Designing a minibinder against a YebF family protein

Target, a YebF family protein from Enterobacterales: MIKIALTVFIMLMAFNSYASLPASSLACKDEAFKDAKKLLSFYRDNDDRIEIDDSIQPLARIKNPANKNQSFDVLEVWGTIYKGKYRMRLIYSTDSDCLLMGEEILEYANL

Starting binder, 71 residues: QFELTPLERRILDHIRALRAERERRGGPPPPVWLRIIRSDGRRPFELPAGAVSDADIEASFEENRRLAEAR

Predicted structure:
Amino acid sequence: MIKIALTVFIMLMAFNSYASLPASSLACKDEAFKDAKKLLSFYRDNDDRIEIDDSIQPLARIKNPANKNQSFDVLEVWGTIYKGKYRMRLIYSTDSDCLLMGEEILEYANL
Amino acid sequence: QFELTPLERRILDHIRALRAERERRGGPPPPVWLRIIRSDGRRPFELPAGAVSDADIEASFEENRRLAEAR
Repeated sequence: MIKIALTVFIMLMAFNSYASLPASSLACKDEAFKDAKKLLSFYRDNDDRIEIDDSIQPLARIKNPANKNQSFDVLEVWGTIYKGKYRMRLIYSTDSDCLLMGEEILEYANL
Repeated sequence: QFELTPLERRILDHIRALRAERERRGGPPPPVWLRIIRSDGRRPFELPAGAVSDADIEASFEENRRLAEAR
């Protein structure tokens, strides 16, 4: 069992040859913390129990669909309101001094 | 013409603030303004990059309402 699992893992690593855009920098991490709080505050009508996790995760950069020579950083920030969980992804132009270019918020249902 | 729900009103105000900041600072057009996803299977709300006016945002609210009612 262990030998089979290890072999499959090695083969998967060997075949993982497709590249995406590079990972985002953390240049806009302070903005992401503040912007995530604003985003969740608007979404949950200024709930005073909002907590934003300061462990900000860089994701792969994305290209601007309107201009393929532009790419943006994407930072993922998590928030909670009591037992509710929210995943926020914030898009930044590092060339424009961390101008916010877009927002996504995912509201998790409880299991 | 429908009245905006409380959430739709907050979305409109939030996007107006983002648009004003972008206009003040300059910069490239955004790839998307806002996406709201819920893990309970409801259709995502999306305000795409082409939504540049308040009328475009309101049209997006009406479309999202129609899709939600179809479920």

The site combined a target strand, Cys98 to Glu107, with a helix bearing Phe42 and Tyr43. The starting binder paired its own strand with the target's, rested its first helix on the two aromatic rings, and laid a proline-rich loop over Met101 and Phe72. Below, three-letter names denote target residues, and binder residues are spelled out. All structures and outcomes here were computed, not measured.

1. The first candidate changed leucine 7 to methionine, leucine 34 to histidine, isoleucine 37 to asparagine and serine 39 to tyrosine. The old side chains touched target Tyr43, Phe42, Leu106 and Tyr108, respectively. Predicted affinity trailed far behind that of the starting design. Packing faded at all four positions and a backbone hydrogen bond to Ile105 disappeared, suggesting a loosened strand pairing.

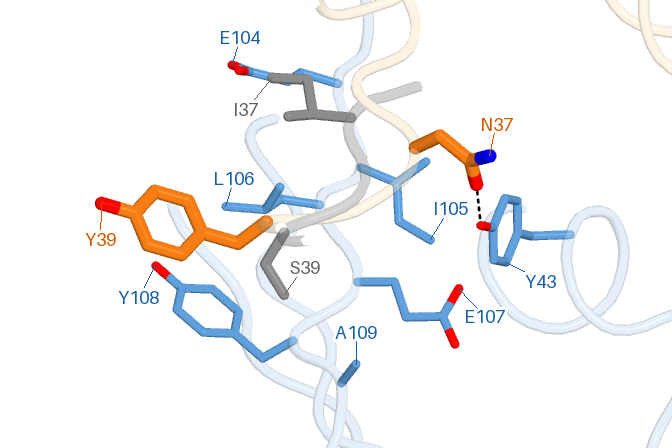
Isoleucine 37 to asparagine and serine 39 to tyrosine, with old side chains gray, new ones orange, and target residues including Leu106 and Tyr108 blue. Here and below, any dashes link polar atoms that lie close in one sampled model; the description keeps to bonds found in a majority of the models.

2. Next came histidine 14 to tyrosine, arginine 35 to isoleucine and isoleucine 37 to valine. The histidine had hydrogen-bonded to Glu103, the arginine formed a salt bridge with Glu104, and the isoleucine touched Leu106. The binder showed a predicted loss in affinity relative to the start. Tyrosine reached Leu39 and the strands stayed paired, so the missing salt bridge was a plausible cause.

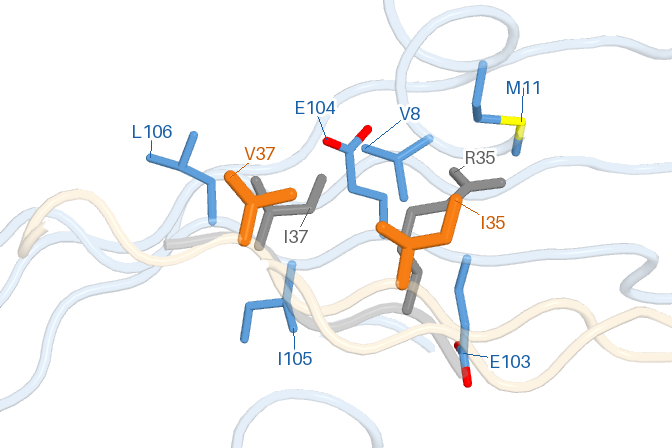
Isoleucine 37 to valine and arginine 35 to isoleucine, beside target Glu103 to Leu106.

3. This candidate changed tryptophan 33 to methionine, alanine 49 to proline and glutamate 58 to phenylalanine. Only the tryptophan had a steady contact, a backbone bond to Glu103. Modelled binding appeared enhanced, making this the best design so far. Methionine kept that bond and arginine 42 gained a salt bridge to Glu107, but no single substitution could be credited.

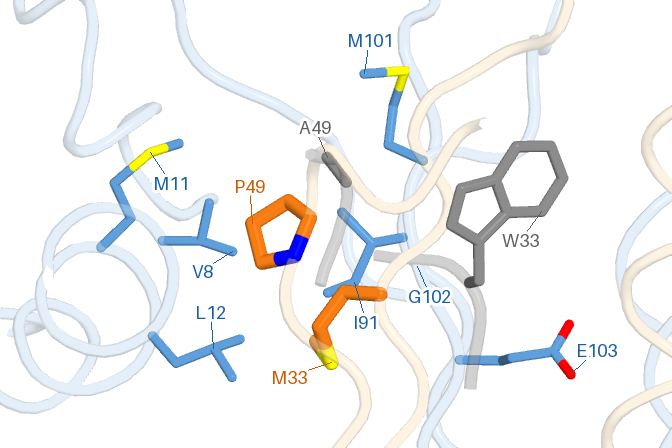
Tryptophan 33 to methionine and alanine 49 to proline, with target Met101 to Glu103.

4. The substitutions were isoleucine 15 to valine, arginine 22 to leucine, isoleucine 37 to threonine and arginine 38 to glutamate. Position 15 had no steady contact; the others lay against Leu99, Leu106 and Glu107, respectively. In predicted binding, the variant outperformed the best design so far and replaced it. Leucine 22 added Met101, and proline 29 gained a backbone hydrogen bond to Asn64. These gains may have outweighed reduced packing at 37, the lost arginine 42 salt bridge, and a like charge near Glu107.

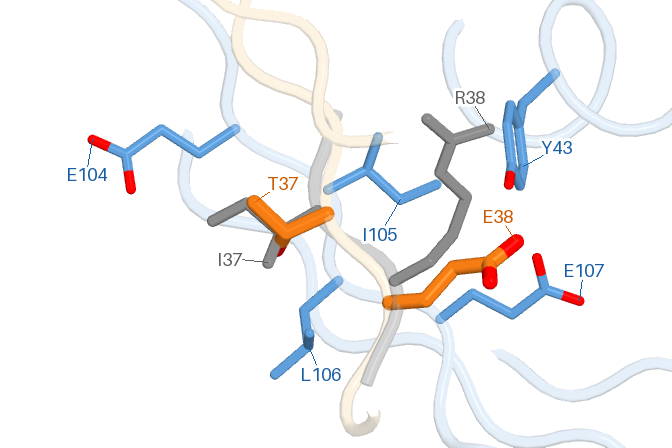
Isoleucine 37 to threonine and arginine 38 to glutamate, beside target Glu104 to Glu107.

5. This candidate combined leucine 18 to isoleucine, arginine 35 to proline, isoleucine 36 to valine and threonine 37 to isoleucine. Leucine 18 had touched Glu103, while the others lined the target strand. It was expected to bind far less tightly than candidate 4. No reliable complex emerged; proline lacks a backbone amide hydrogen and probably disrupted the pairing.

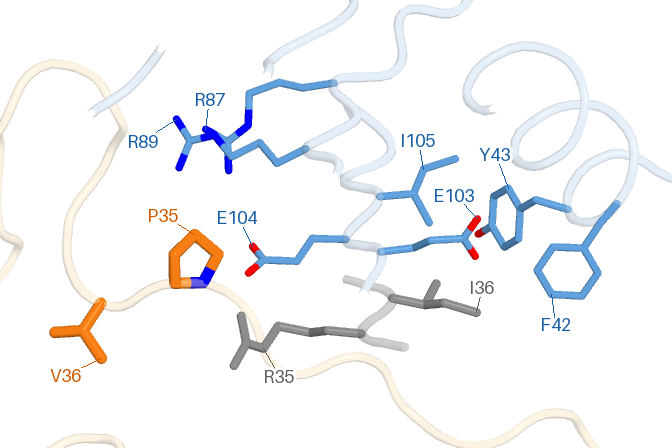
Isoleucine 36 to valine and arginine 35 to proline, overlaid on the earlier pose near target Phe42 and Glu103 to Ile105.

6. Next were glutamate 21 to arginine, proline 28 to asparagine, proline 30 to tyrosine and isoleucine 36 to tryptophan. The glutamate had grazed Leu99, both prolines touched Met101, and the isoleucine sat among Phe42, Tyr43 and Ile105. Together, the substitutions greatly weakened the predicted interaction. Tryptophan hydrogen-bonded to Tyr43 but left Phe42 and Ile105, perhaps being too bulky, and the loop's contacts thinned.

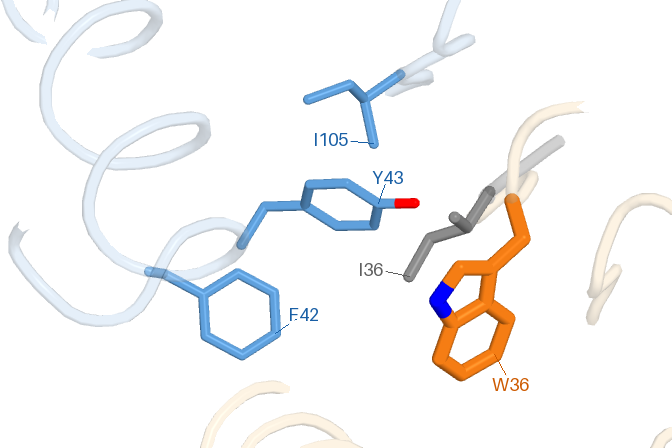
Isoleucine 36 to tryptophan, beside target Phe42, Tyr43 and Ile105.

7. This candidate changed leucine 18 to phenylalanine, leucine 22 to alanine, leucine 34 to glutamate and arginine 35 to leucine. Their partners had included Glu103, Met101, Phe42 and Glu104, respectively. Computed affinity fell far below that of the best design so far, and the binder could not be placed with confidence. Trading a positive charge for a negative one along an acidic target strand likely contributed.

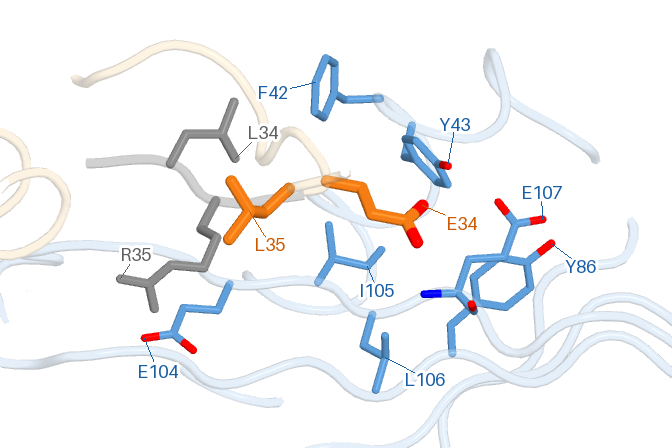
Arginine 35 to leucine and leucine 34 to glutamate, overlaid on the earlier pose near target Phe42 and Glu104.

8. The substitutions were arginine 10 to lysine, histidine 14 to asparagine and leucine 34 to arginine. All three had touched Phe42, and arginine 10 also bonded to Asp45 and the target helix backbone. The binder showed a large predicted loss in affinity. Its placement was uncertain, though stripping the packing around Phe42 was a reasonable explanation.

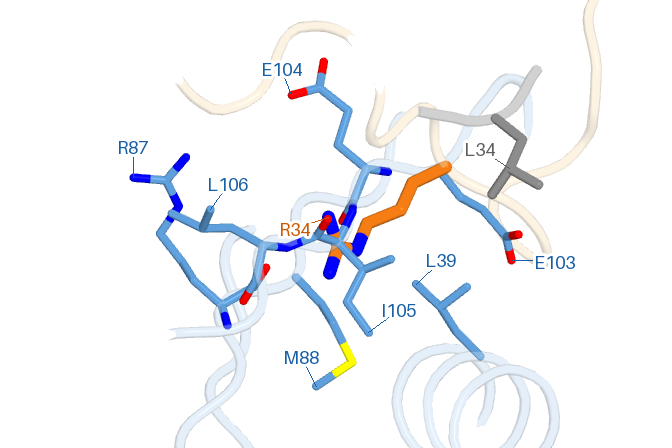
Leucine 34 to arginine, overlaid on the earlier pose near target Leu39 and Glu103.

9. Next came leucine 22 to arginine, glutamate 23 to arginine, methionine 33 to tryptophan and threonine 37 to isoleucine. The leucine had touched Leu99 and Met101, positions 33 and 37 made backbone bonds, and 23 had no steady partner. Modelled binding appeared diminished. Those contacts survived and isoleucine added packing against Glu104 and Leu106, so the contacts did not explain the decline.

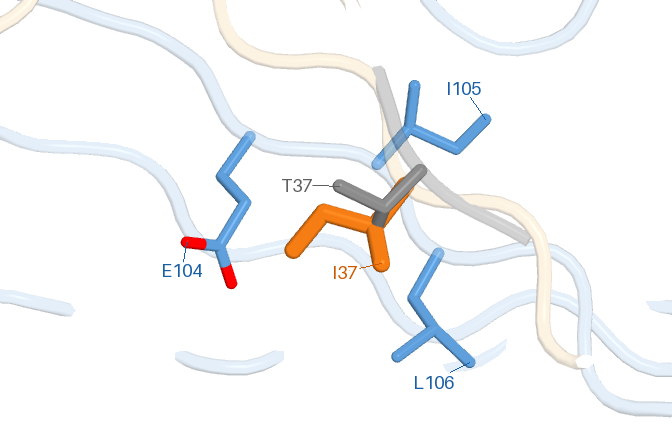
Threonine 37 to isoleucine, beside target Glu104 to Leu106.

10. This candidate changed leucine 7 to phenylalanine, leucine 18 to glycine, arginine 25 to lysine and proline 31 to valine. The first three had contacted Tyr43, Glu103 and Ser96, respectively; the proline nestled among Ile62, Phe72, Ile91 and Met101. In predicted binding, it greatly underperformed the best design so far. Phenylalanine kept Tyr43, but the other three lost most contact and neighbouring prolines lost partners too, suggesting an unseated loop.

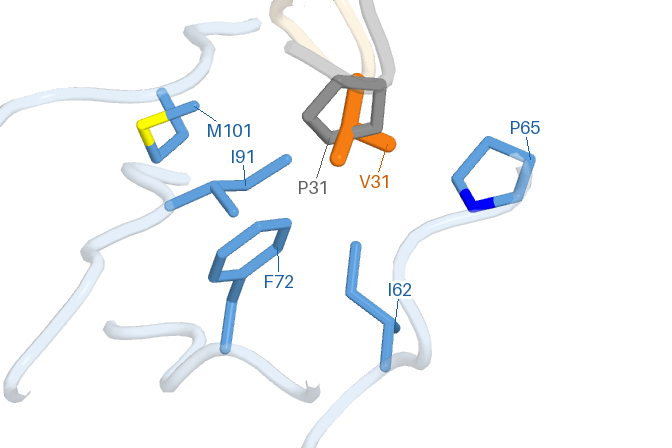
Proline 31 to valine, among target Ile62, Phe72, Ile91 and Met101.

11. The substitutions were proline 28 to phenylalanine, proline 31 to leucine and isoleucine 36 to valine. Both prolines had touched Phe72 and Met101, and the isoleucine reached Phe42. The variant was expected to bind much less tightly than candidate 4. Phenylalanine found no steady partner, leucine kept only Phe72, and valine lost Phe42. Hydrophobic bulk apparently could not replace proline's shape.

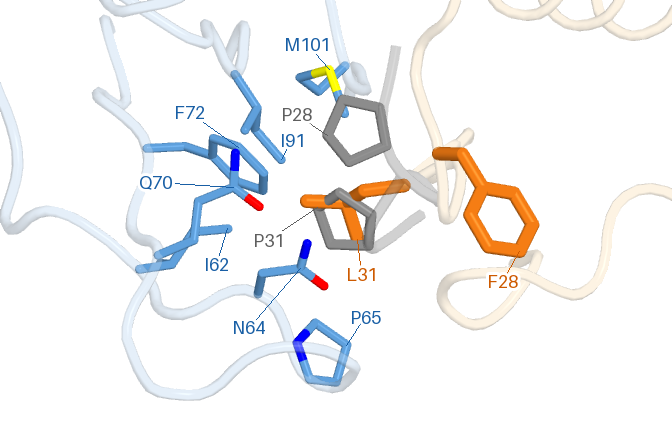
Proline 31 to leucine and proline 28 to phenylalanine, near target Gln70, Phe72 and Met101.

12. Next were arginine 10 to tryptophan, proline 28 to threonine and valine 32 to arginine. The arginine had bonded to Asp45 and the backbone of Phe42 and Tyr43, the proline touched Phe72, and the valine grazed Gly102. This set sharply weakened the predicted interaction and gave no dependable pose. Tryptophan probably could not reproduce arginine's several polar bonds.

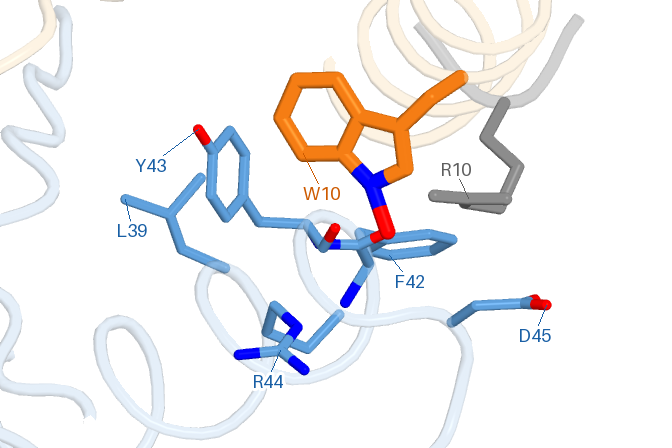
Arginine 10 to tryptophan, near target Phe42, Tyr43 and Asp45.

13. This candidate changed histidine 14 to methionine, threonine 37 to phenylalanine, glutamate 38 to methionine and aspartate 40 to methionine. The first two had hydrogen-bonded to the target strand; the acids lay near Glu107 and Ala109. Predicted affinity lagged far behind the best design so far. New packing appeared against Leu39, Leu106 and Tyr43, but bonds to Glu103 and Glu107 vanished, and isoleucine 11 and leucine 34 left Phe42. These losses seemed to dominate.

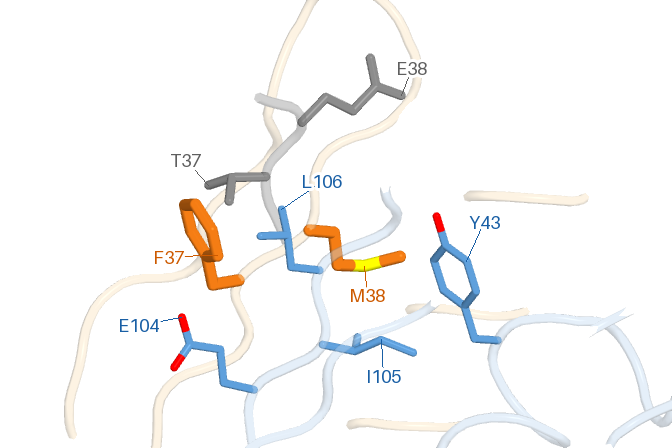
Threonine 37 to phenylalanine and glutamate 38 to methionine, near target Tyr43 and Leu106.

14. The substitutions were leucine 22 to histidine, arginine 35 to valine and threonine 37 to leucine. The old residues had, in turn, covered Leu99 and Met101, bridged to Glu104, and paired with the target backbone. A large loss in affinity was predicted. Histidine kept both partners and leucine added packing, which pointed to the lost salt bridge, although proline 31 also left Ile62.

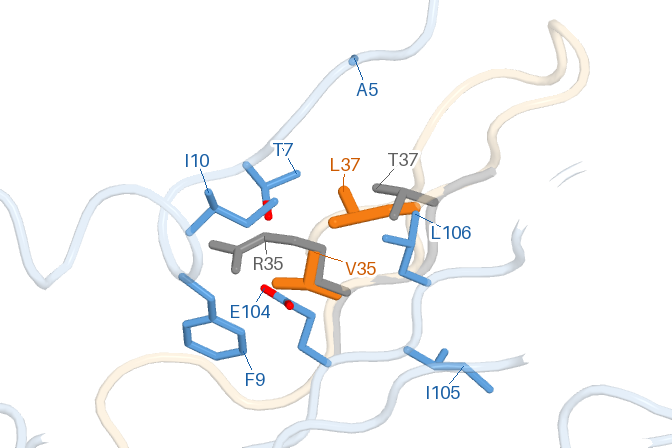
Threonine 37 to leucine and arginine 35 to valine, near target Thr7 and Glu104 to Leu106.

15. Next came histidine 14 to tyrosine, proline 28 to glycine, proline 30 to valine and proline 31 to glycine. The histidine had contacted Phe42 and Glu103, and all three prolines touched Met101. Computed binding appeared reduced. The loop largely let go and the binder shifted, while tyrosine added Leu39. New contacts with Leu100 and Gly102 may have cushioned the loss.

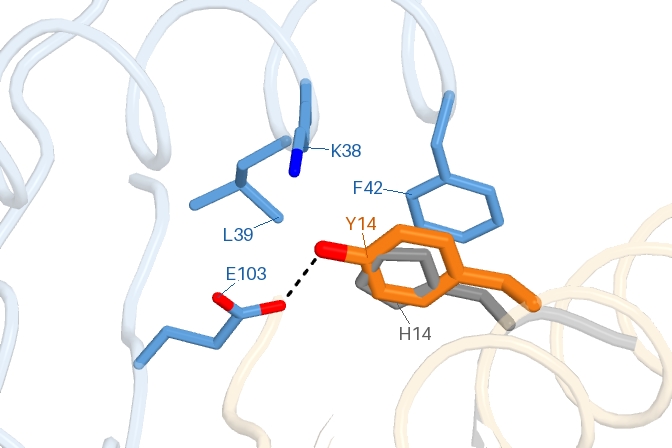
Histidine 14 to tyrosine, near target Leu39, Phe42 and Glu103.

16. This candidate changed valine 32 to leucine, serine 39 to alanine and asparagine 64 to histidine. The valine had only brushed the target strand, the serine hydrogen-bonded to Glu107 and Ala109, and the asparagine had no steady contact. In predicted binding it outperformed candidate 4, becoming the best design so far. Leucine gained a backbone bond to Glu103, alanine lay against Glu107 and Ala109, and glutamate 38 no longer sat close to Glu107. The new bond or the eased repulsion could have helped.

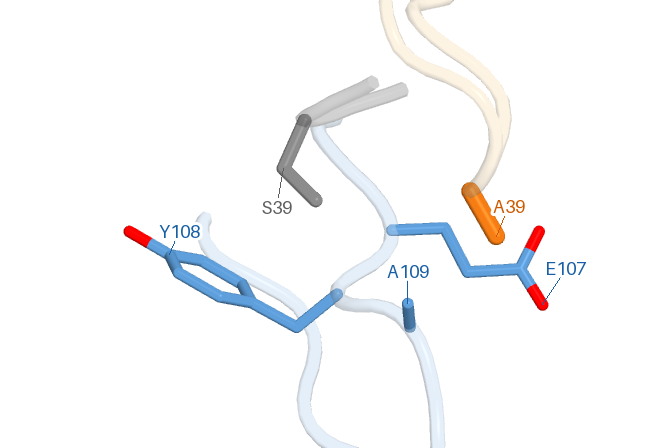
Serine 39 to alanine, beside target Glu107 to Ala109.

17. The substitutions were glycine 27 to leucine, isoleucine 57 to valine and glutamate 69 to alanine. Only the glycine had touched the target, lightly, at Leu99. The variant was expected to bind far less tightly than candidate 16. The new leucine settled against Leu99, but binder positions 18, 22 and 25 each lost a contact. Glycine may have allowed a turn that kept the helix seated.

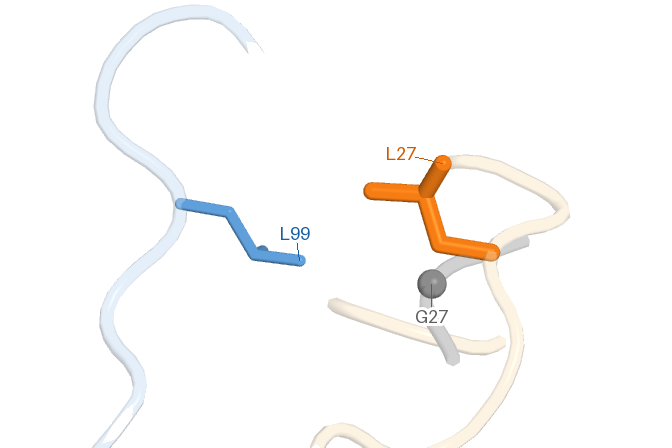
Glycine 27 to leucine, beside target Leu99.

18. Next were phenylalanine 2 to isoleucine, proline 30 to valine and arginine 42 to serine. Only the proline had a steady partner, Met101. The combination greatly weakened the modelled interaction. Valine still touched Met101, yet binder positions 18, 22 and 28 each lost a contact, possibly because the loop's shape changed.

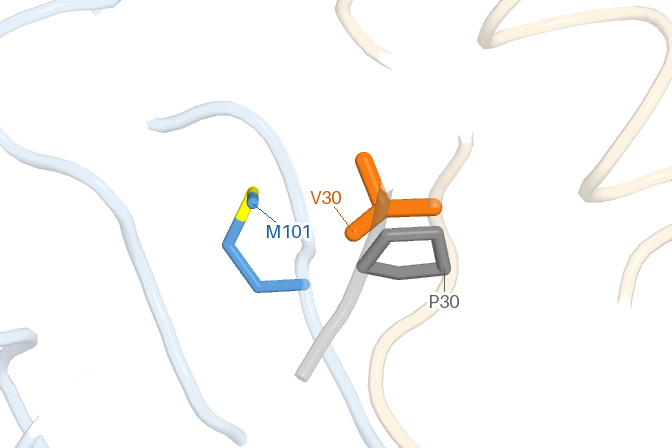
Proline 30 to valine, beside target Met101.

19. This candidate changed glutamate 21 to tryptophan, arginine 35 to lysine and isoleucine 36 to leucine. The glutamate had grazed Leu99, the arginine bridged to Glu104, and the isoleucine touched Phe42, Tyr43 and Ile105. Predicted affinity fell far short of the best design so far. Tryptophan leaned on Leu99 and leucine kept all three partners, but lysine formed no salt bridge. That loss, along with lost helix contacts to Glu103 and Asp97, probably contributed.

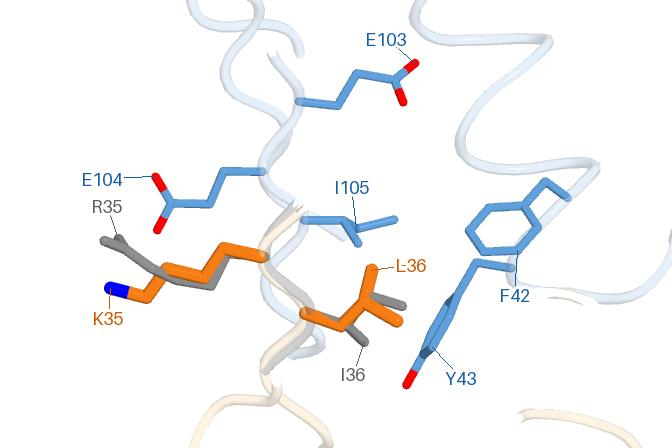
Arginine 35 to lysine and isoleucine 36 to leucine, near target Phe42, Tyr43 and Glu104.

The overall best was candidate 16, which also carried the substitutions of candidates 3 and 4 and was predicted to be far better than the start: QFELTPLERRILDHVRALRAELERRGGPPPPLMLRITEADGRRPFELPPGAVSDADIFASFEEHRRLAEAR

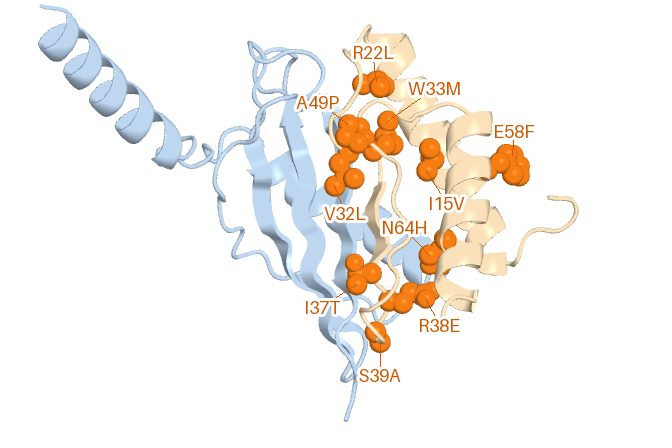
The final complex, with the target pale blue, the binder pale orange, and side chains that differ from the start as orange spheres.

Because substitutions always came in groups, the preferences at individual positions remain inferences. The predictions favored a binder backbone paired with target Glu103, Ile105 and Glu107, with arginine 35 bridging to Glu104. Every candidate replacing that arginine fared worse, even with lysine. Around target Phe42 and Tyr43, they favored aliphatic residues at 7, 11, 34 and 36, plus hydrogen bonds from arginine 10 to the helix backbone and from histidine 14 to Glu103. Over Leu99, Met101 and Phe72, they favored leucine 22 and a loop retaining glycine 27 and its prolines, with leucine 18 and arginine 25 holding the adjoining helix against the target.

Leucine 32, methionine 33, threonine 37 and alanine 39 accompanied the gains. The predictions disfavored proline within the strand, charge at 34 and great bulk at 36, and extra hydrophobic packing at 37 never made up for the changes that came with it.